Changing an antibody against a bacterial DUF4258 domain-containing protein

Target sequence: MALVFSGHALKRMIIRNIDPQTVASIIAAGTCIAEYRDDKPFPSRLLSGWDGNRPIHVVAATDIENDLEYIITVYEPETGKWDESFTKRRTL

Starting antibody Fv: VH: EVQLVESGGGLVQPGGSLRLSCAASGFTLRIFETHWVRQAPGKGLEWVASIHTVTGDTSYADSVKGRFTISADTSKNTAYLQMNSLRAEDTAVYYCARLPLLDKDYWGQGTLVTVSS VL: DIQMTQSPSSLSASVGDRVTITCRASQSIGGFLAWYQQKPGKAPKLLIYSADILDSGVPSRFSGSRSGTDFTLTISSLQPEDFATYYCQQDFDDPLTFGQGTKVEIK

Predicted starting complex, target first:
């Protein structure tokens, strides 16, 4: 599965100092916290992982026919919106 | 196939409010950023606001901060621009757009907002 | 904010001419630059993204290039349908910013 980084994801990674290898690790071994199988043009999912102590979420879309993972965006989840593992939204 | 359709433009007095809608079809808003871009008559393009639905991240041009709010409803595949405290300089055609993340961009045909006494 | 300085503001050209439009970014934006074409009464249309990649269906007479913070759109042989206004846009950092536009007119 090859990773293809969107221009938006690359921009976010540069600004936030997130290494491509961190994103690759999250794709390979991160926690899938949401799946959107009906998304178009490709099904997408939200993955949670870590860059050291820093929580990182990755939105990826899977092109199964071409064996590609498109990295749509990469971000650091807000503490106030997520639990301590950054896998469940807080109820307010 | 892929379409964005703006609605909600019209004539409004200064200080008034309008809500613009951007209905998407042929693709899912969730995995793209939605942008509002405006163009005053005879002028260039000005980016206004953006939203990424999954993160809730929003961003605004300085000229509209505090007055405009971008939002999205994924169940309706629709984005919104709530415009308050409208001024004459807000008069423009407002486009919604999906920037090229996976593939090419898409723009609506625009909706005209006129702010005058 | 990142300023995009686009030149010229307008130009007159004949069918068949080579046309060059430039944008300079006020700071490094990598290759995060797009070129748009807009005709009167119509929405903008993407021509080039990532500085030098043609969008699907865009004629090969259009090309983009980058040197540092300087970006160029070239139309190798201007056609009647190319008379329009052209905008560059950086998509590196918020607020996203456009150049002021270049109106290409028939001579």

The site combines a helical stretch of the target (Gly7 to Ile15), strand residues including Tyr36, Val59, Tyr70, Ile72 and Thr73, and a loop from Asp38 to Phe42. Antibody residues carry VH or VL and are numbered sequentially along each chain; all other residues are the target's.

All structures and binding outcomes here are computed predictions, not measurements. Each step is compared with the best design so far, initially the starting antibody.

Q: How would you describe the impact on binding of VH threonine 28 to glutamate with VH phenylalanine 32 to asparagine?

A: Strongly negative, the prediction says. In CDR-H1, VH Thr28 lies against Asp39 and hydrogen bonds to the Lys40 backbone, while VH Phe32 rests on Pro41. The variant has no reliable pose, but a negative charge near Asp39 and the loss of an aromatic ring are both plausible costs.

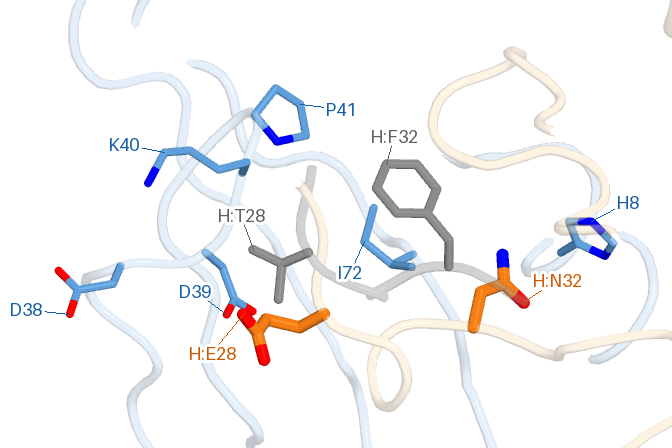
VH Thr28 to glutamate and VH Phe32 to asparagine near Asp39, Lys40 and Pro41, with old side chains gray, new ones orange and target residues blue. These views use one predicted model apiece and draw its polar contacts as dashes; some don't hold up in repeat predictions, and the text doesn't count them.

Q: Is VL phenylalanine 32 to tryptophan with VL aspartate 91 to tyrosine an upgrade or a downgrade for binding?

A: A predicted downgrade. VL Phe32 in CDR-L1 covers Gly7, Leu10, Lys11 and Ile14, and VL Asp91 in CDR-L3 forms a salt bridge with Lys11. Tyrosine removes that charge, and the larger rings may crowd the helix, though the new placement is too uncertain to tell.

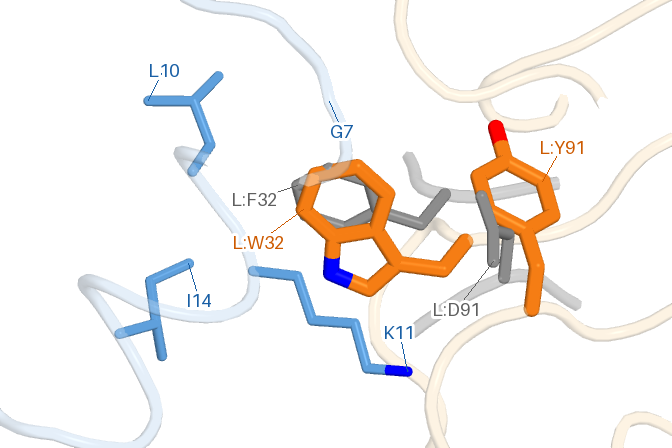
VL Phe32 to tryptophan and VL Asp91 to tyrosine beside Leu10, Lys11 and Ile14.

Q: Does VH arginine 30 to lysine with VH leucine 102 to lysine damage the interface?

A: Yes, predicted binding suffers badly. VH Arg30 leans on Tyr36 and pairs with Asp39, while VH Leu102 in CDR-H3 sits among Pro41, Tyr70 and Ile72. No dependable pose emerges. Lysine keeps the charge at VH 30 but may be costly to bury in the hydrophobic patch at VH 102.

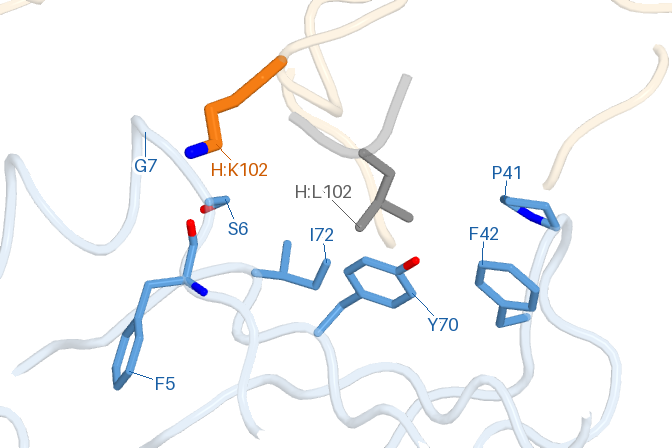
VH Leu102 to lysine, laid onto the earlier pose, near Pro41, Tyr70 and Ile72.

Q: What impact does VH threonine 28 to lysine with VH leucine 102 to methionine have on binding?

A: Very negative, most likely, according to the model. Lysine lacks the small hydroxyl side chain that VH Thr28 offers the Lys40 backbone, and methionine puts a more flexible chain against Tyr70 and Ile72. Without a trustworthy pose, contacts cannot explain the drop.

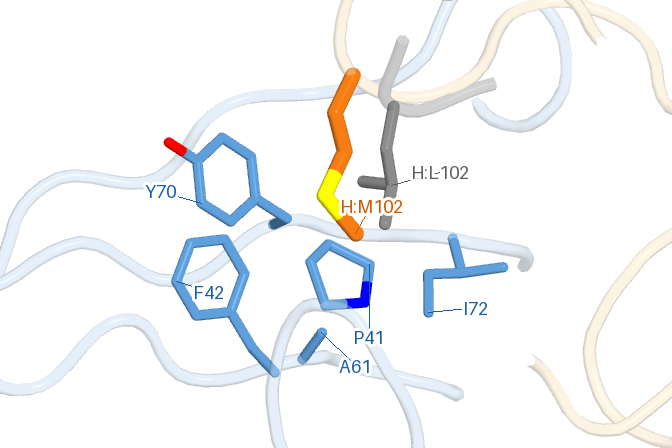
VH Leu102 to methionine near Pro41, Tyr70 and Ile72.

Q: For binding, is VH glutamate 33 to tyrosine with VL phenylalanine 32 to glutamine an upgrade or a downgrade?

A: A downgrade, as computed. VH Tyr33 still lies against His8 but trades glutamate's hydrogen bond to it for one to Thr73. VL Gln32 only grazes Gly7 and Leu10, where phenylalanine covers the helix broadly. That lost nonpolar surface may outweigh the new contacts nearby, such as VH Ile31 with Ser44.

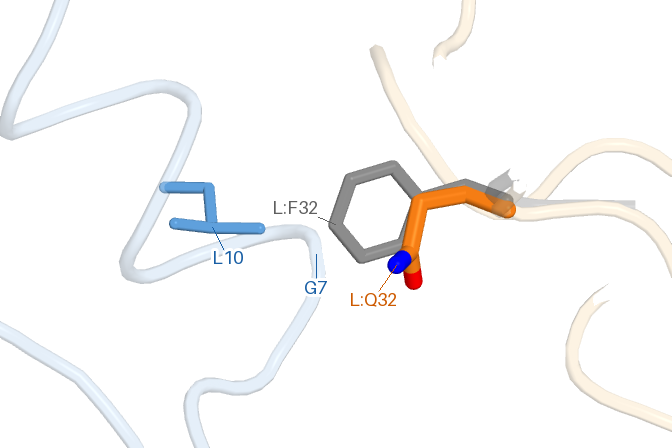
VL Phe32 to glutamine beside Gly7 and Leu10, with the old antibody laid onto the new pose.

Q: Can you tell me whether VL phenylalanine 92 to tryptophan with VL aspartate 93 to serine damages the interface?

A: No, it is predicted to benefit binding. In CDR-L3, VL Phe92 just brushes Lys11, Ile14 and Ile15, whereas tryptophan settles against them. VL Ser93 gives up aspartate's faint touch on Lys11. The broader ring plausibly suits the isoleucines and lysine's hydrocarbon stem, though the changes are not tested apart. Both carry forward.

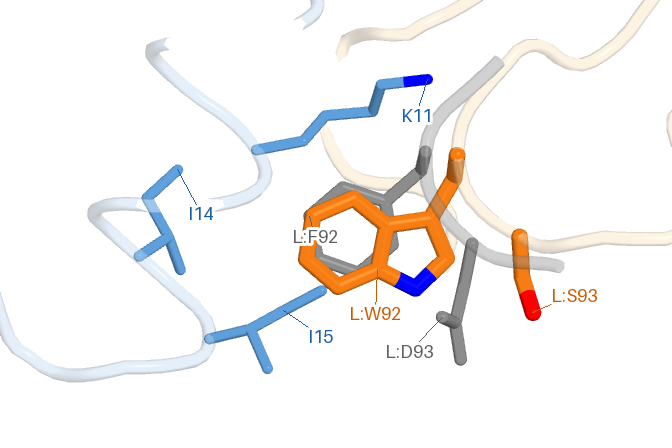
VL Phe92 to tryptophan and VL Asp93 to serine near Lys11, Ile14 and Ile15.

Q: How would you describe the impact on binding of VH histidine 52 to leucine with VL aspartate 55 to glutamine?

A: Positive, by prediction. In CDR-H2, VH His52 touches His8 and Thr73, and leucine keeps only Thr73. VL 55, in CDR-L2, has no lasting target contact before or after. A nonpolar side chain may be easier to bury beside Thr73, but the contacts do not explain the gain. Both changes join the best design so far.

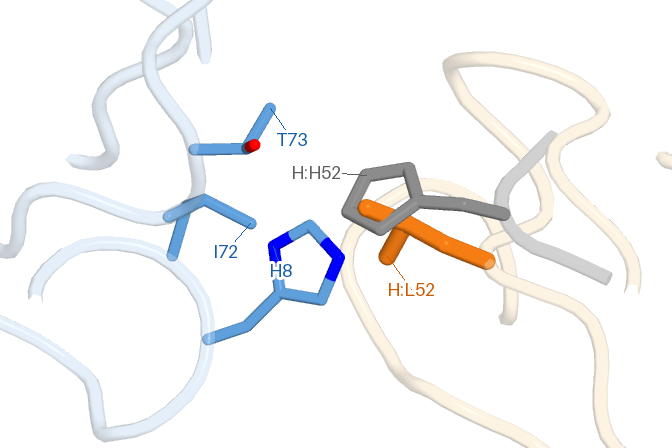
VH His52 to leucine near His8, Ile72 and Thr73.

Q: Is VH threonine 28 to serine with VL aspartate 91 to serine an upgrade or a downgrade for binding?

A: A modelled downgrade. VH Ser28 preserves the contact with Asp39 and the hydrogen bonds to Lys40. VL Asp91 by now bonds to Lys11 through its own backbone, as does serine. These contacts leave the loss unexplained; threonine's methyl group or aspartate's charge may still matter.

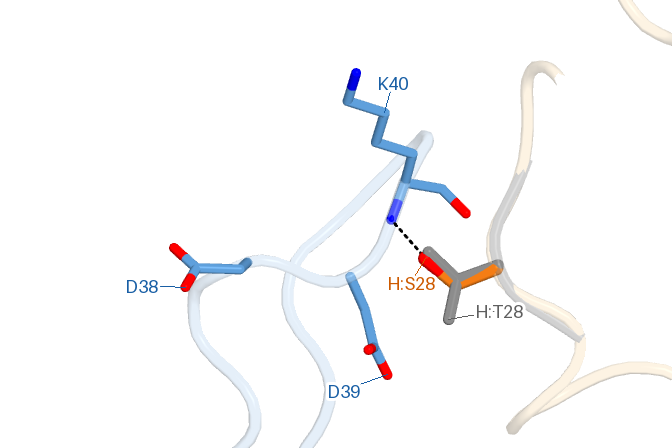
VH Thr28 to serine beside Asp38, Asp39 and Lys40.

Q: Does VH leucine 101 to methionine with VL glycine 31 to aspartate damage the interface?

A: No, predicted binding holds about level. VH Leu101 in CDR-H3 rests on Ile72, and methionine, similarly hydrophobic, keeps that contact while reaching His8. VL 31 stays off the target either way. Neither change is kept.

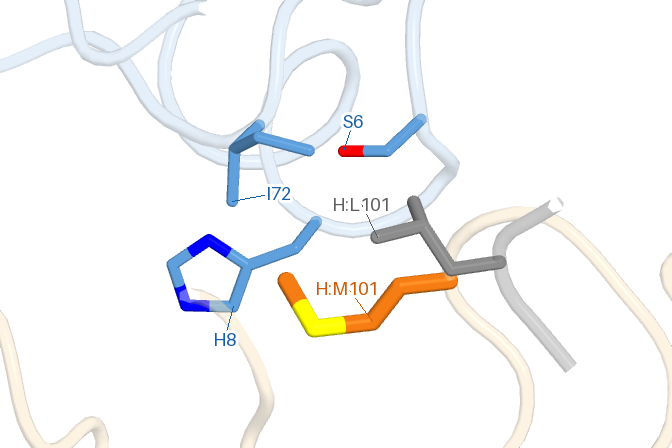
VH Leu101 to methionine near Ser6, His8 and Ile72.

Q: What is the impact on binding of VH leucine 101 to methionine with VH leucine 102 to glutamine?

A: Negative, the model suggests. VH Leu102 now lies against Phe42 and Tyr70, and glutamine retains only Tyr70. VH Met101 spreads from Ile72 onto both rings. Since methionine is tolerated in the previous step, the polar amide in this aromatic patch is the likelier cause.

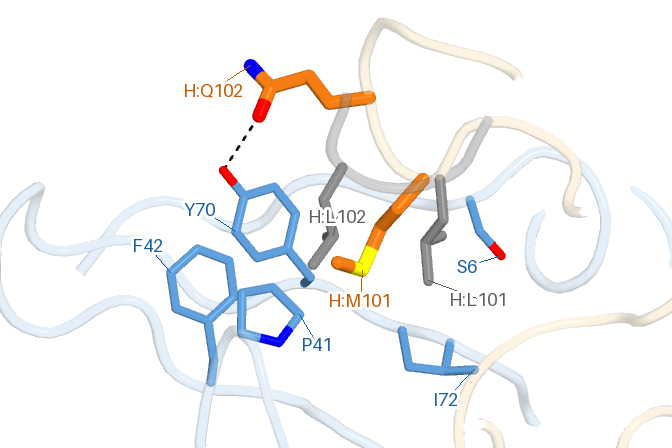
VH Leu101 to methionine and VH Leu102 to glutamine near Phe42, Tyr70 and Ile72.

Q: For binding, is VH isoleucine 31 to tyrosine with VL phenylalanine 32 to methionine an upgrade or a downgrade?

A: A large predicted downgrade. VH Tyr31 keeps isoleucine's contact with Ile72, adds Asp39 and Ser44, and hydrogen bonds to the Lys40 backbone. However, VL Met32 merely skims Lys11, where phenylalanine presses on Lys11 and Ile14. VH Arg30 also stops packing against Asp39, VH Leu102 against Phe42, and VL Trp92 against Lys11. The local gains seem to come with a looser fit elsewhere.

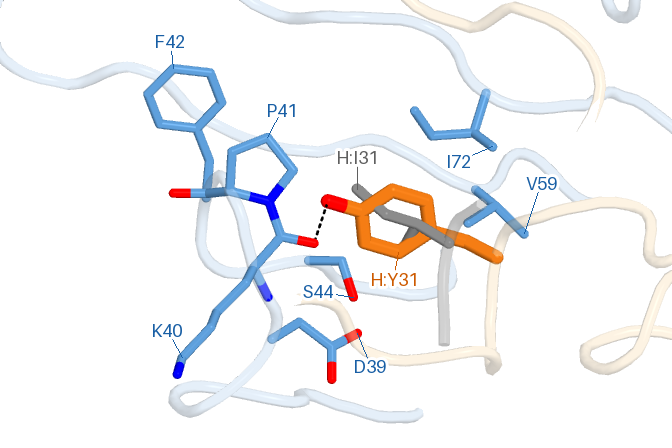
VH Ile31 to tyrosine near Asp39, Lys40, Ser44 and Ile72.

Q: Can you tell me whether VH leucine 101 to phenylalanine with VL tryptophan 92 to phenylalanine damages the interface?

A: Yes, binding is expected to suffer. VH Phe101 adds Ser6 and Tyr70 to its Ile72 contact, but VH Leu102 loses Phe42. Restoring VL Phe92 reduces the snug fit on Lys11 and Ile14 to a light touch. This supports a role for tryptophan, although crowding in CDR-H3 could contribute.

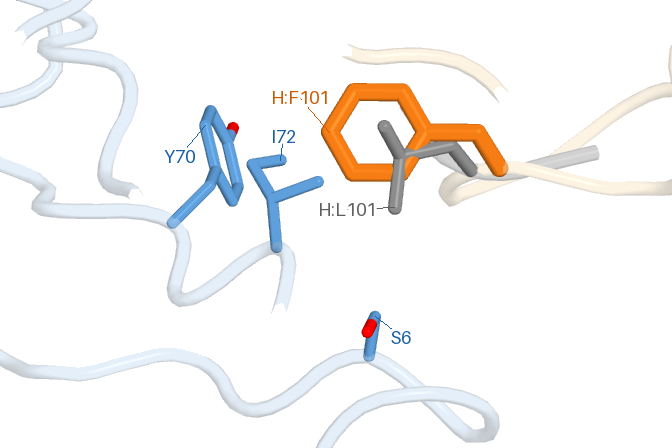
VH Leu101 to phenylalanine near Ser6, Tyr70 and Ile72.

Q: How would you describe the impact on binding of VH threonine 28 to phenylalanine with VH leucine 101 to phenylalanine?

A: Negative, as predicted. VH Phe28 spreads over Asp38, Asp39 and Lys40 and keeps the backbone-to-backbone bond with Lys40, but loses threonine's side-chain hydrogen bond. VH Phe101 again reaches Ser6 and Tyr70. A ring may be a poor trade for a hydroxyl on this polar loop, though either change could be responsible.

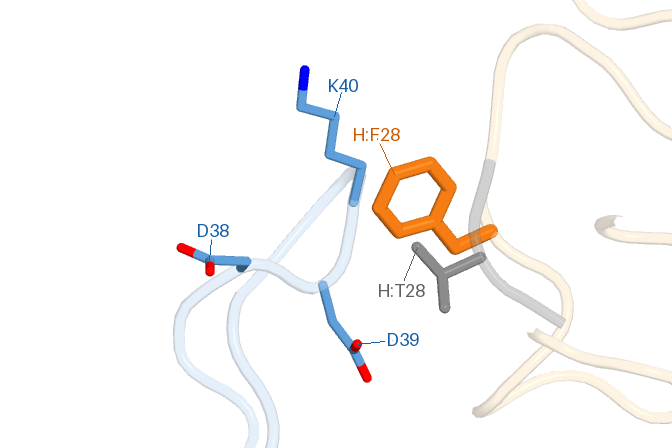
VH Thr28 to phenylalanine beside Asp38, Asp39 and Lys40.

Q: Is VH arginine 30 to leucine with VH isoleucine 31 to glutamate an upgrade or a downgrade for binding?

A: A steep computed downgrade. VH Leu30 forfeits the Asp39 salt bridge and only brushes Tyr36 and Arg89. VH Glu31 leaves Ile72 for Tyr36 and Val59 and bonds to Ser44, but sits close to the like-charged Asp39. The antibody shifts, and VH Gly26 takes over the Lys40 backbone bond from VH Thr28. Replacing attraction to Asp39 with repulsion probably contributes.

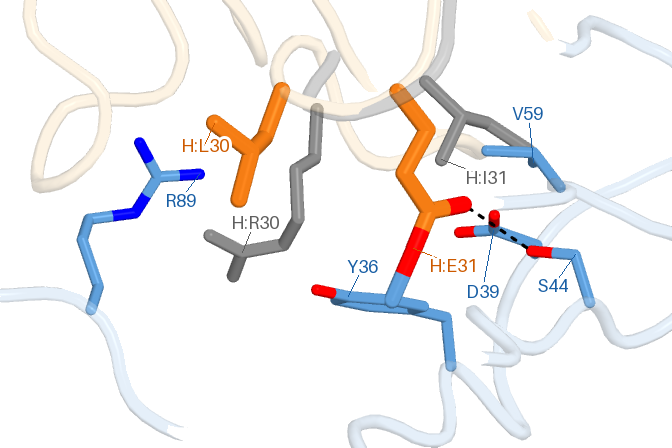
VH Arg30 to leucine and VH Ile31 to glutamate near Tyr36, Asp39 and Ser44, with the old antibody laid onto the new pose.

Q: Does VH leucine 101 to threonine with VL phenylalanine 32 to isoleucine damage the interface?

A: Yes, modelled binding suffers. VH Thr101 still meets Ile72, but VL Ile32 loses phenylalanine's hold on Lys11 and Ile14. Extra packing by VH Ile31 and VH Leu102 does not compensate. Hydrophobicity alone seems insufficient at VL 32, where a flat ring's reach may matter.

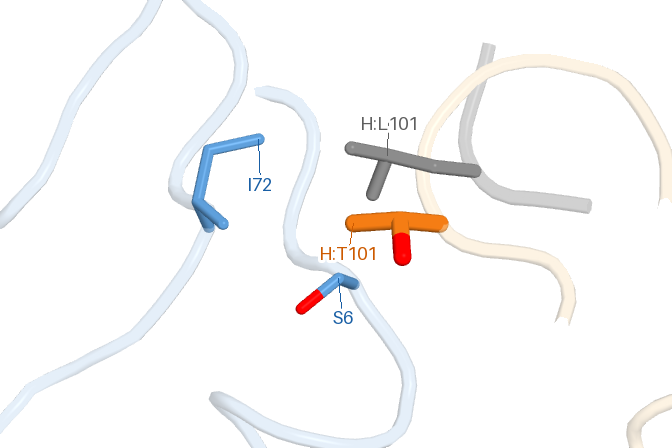
VH Leu101 to threonine near Ser6 and Ile72.

Q: What impact does VH arginine 30 to tyrosine with VH isoleucine 31 to threonine have on binding?

A: A negative one, in the prediction. VH Tyr30 hydrogen bonds to Arg89 in place of the Asp39 salt bridge, and VH Thr31 moves from Ile72 to Tyr36 and Val59. The antibody shifts again, pulling VH Thr28 off Asp39 and Lys40. This happens without an added negative charge, suggesting that the original arginine and isoleucine help position CDR-H1.

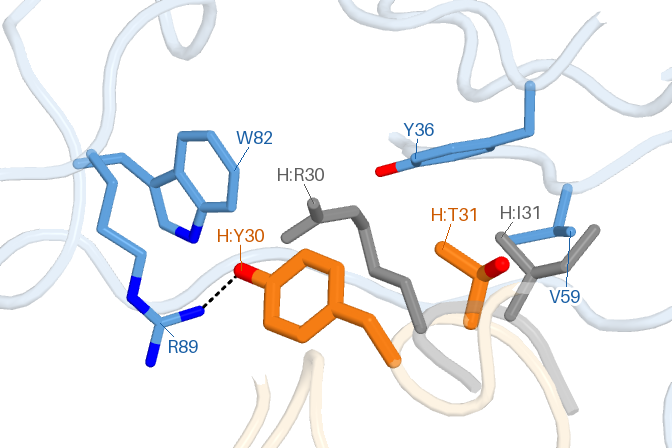
VH Arg30 to tyrosine and VH Ile31 to threonine near Tyr36, Val59 and Arg89, with the old antibody laid onto the new pose.

The best design overall carries VH histidine 52 to leucine, VL aspartate 55 to glutamine, VL phenylalanine 92 to tryptophan and VL aspartate 93 to serine. Its predicted binding is far better than the starting antibody's, with moderate confidence in the modelled interface.

Final antibody Fv: VH: EVQLVESGGGLVQPGGSLRLSCAASGFTLRIFETHWVRQAPGKGLEWVASILTVTGDTSYADSVKGRFTISADTSKNTAYLQMNSLRAEDTAVYYCARLPLLDKDYWGQGTLVTVSS VL: DIQMTQSPSSLSASVGDRVTITCRASQSIGGFLAWYQQKPGKAPKLLIYSADILQSGVPSRFSGSRSGTDFTLTISSLQPEDFATYYCQQDWSDPLTFGQGTKVEIK

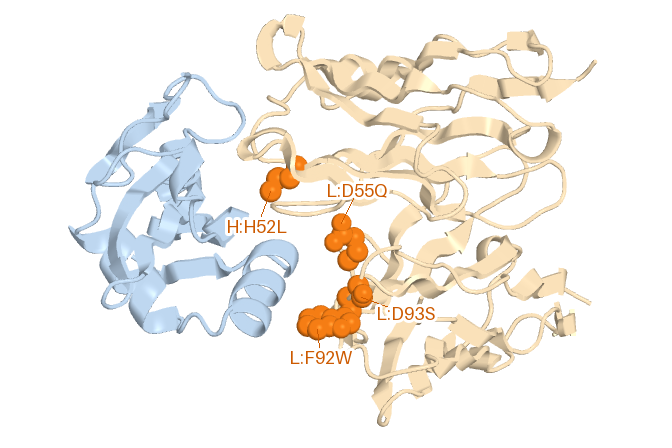
The whole final complex, with the target pale blue, the antibody pale orange and side chains that differ from the start as orange spheres.

Because the changes come in pairs, the preferences at single positions are inferences. On the helix, the predictions favor aromatic rings against Lys11 and Ile14, from VL Phe32 and VL Trp92, with VL Asp91 alongside. On the charged loop, they favor VH Thr28 bonding to the Lys40 backbone, VH Arg30 pairing with Asp39, and VH Phe32 covering Pro41. Across Phe42, Tyr70, Ile72 and Thr73, they favor medium-sized hydrophobic side chains: VH Ile31, VH Leu52, VH Leu101 (methionine appears tolerated) and VH Leu102. VH Val54 on Val59 and VH Thr55 on Tyr75 complete the interface but go untested.

The predictions argue against negative charge near Asp39, polar or charged side chains at VH 102, losing the ring at VL 32, and adding bulk at VH 28, VH 31 or VH 101 simply to touch more of the target.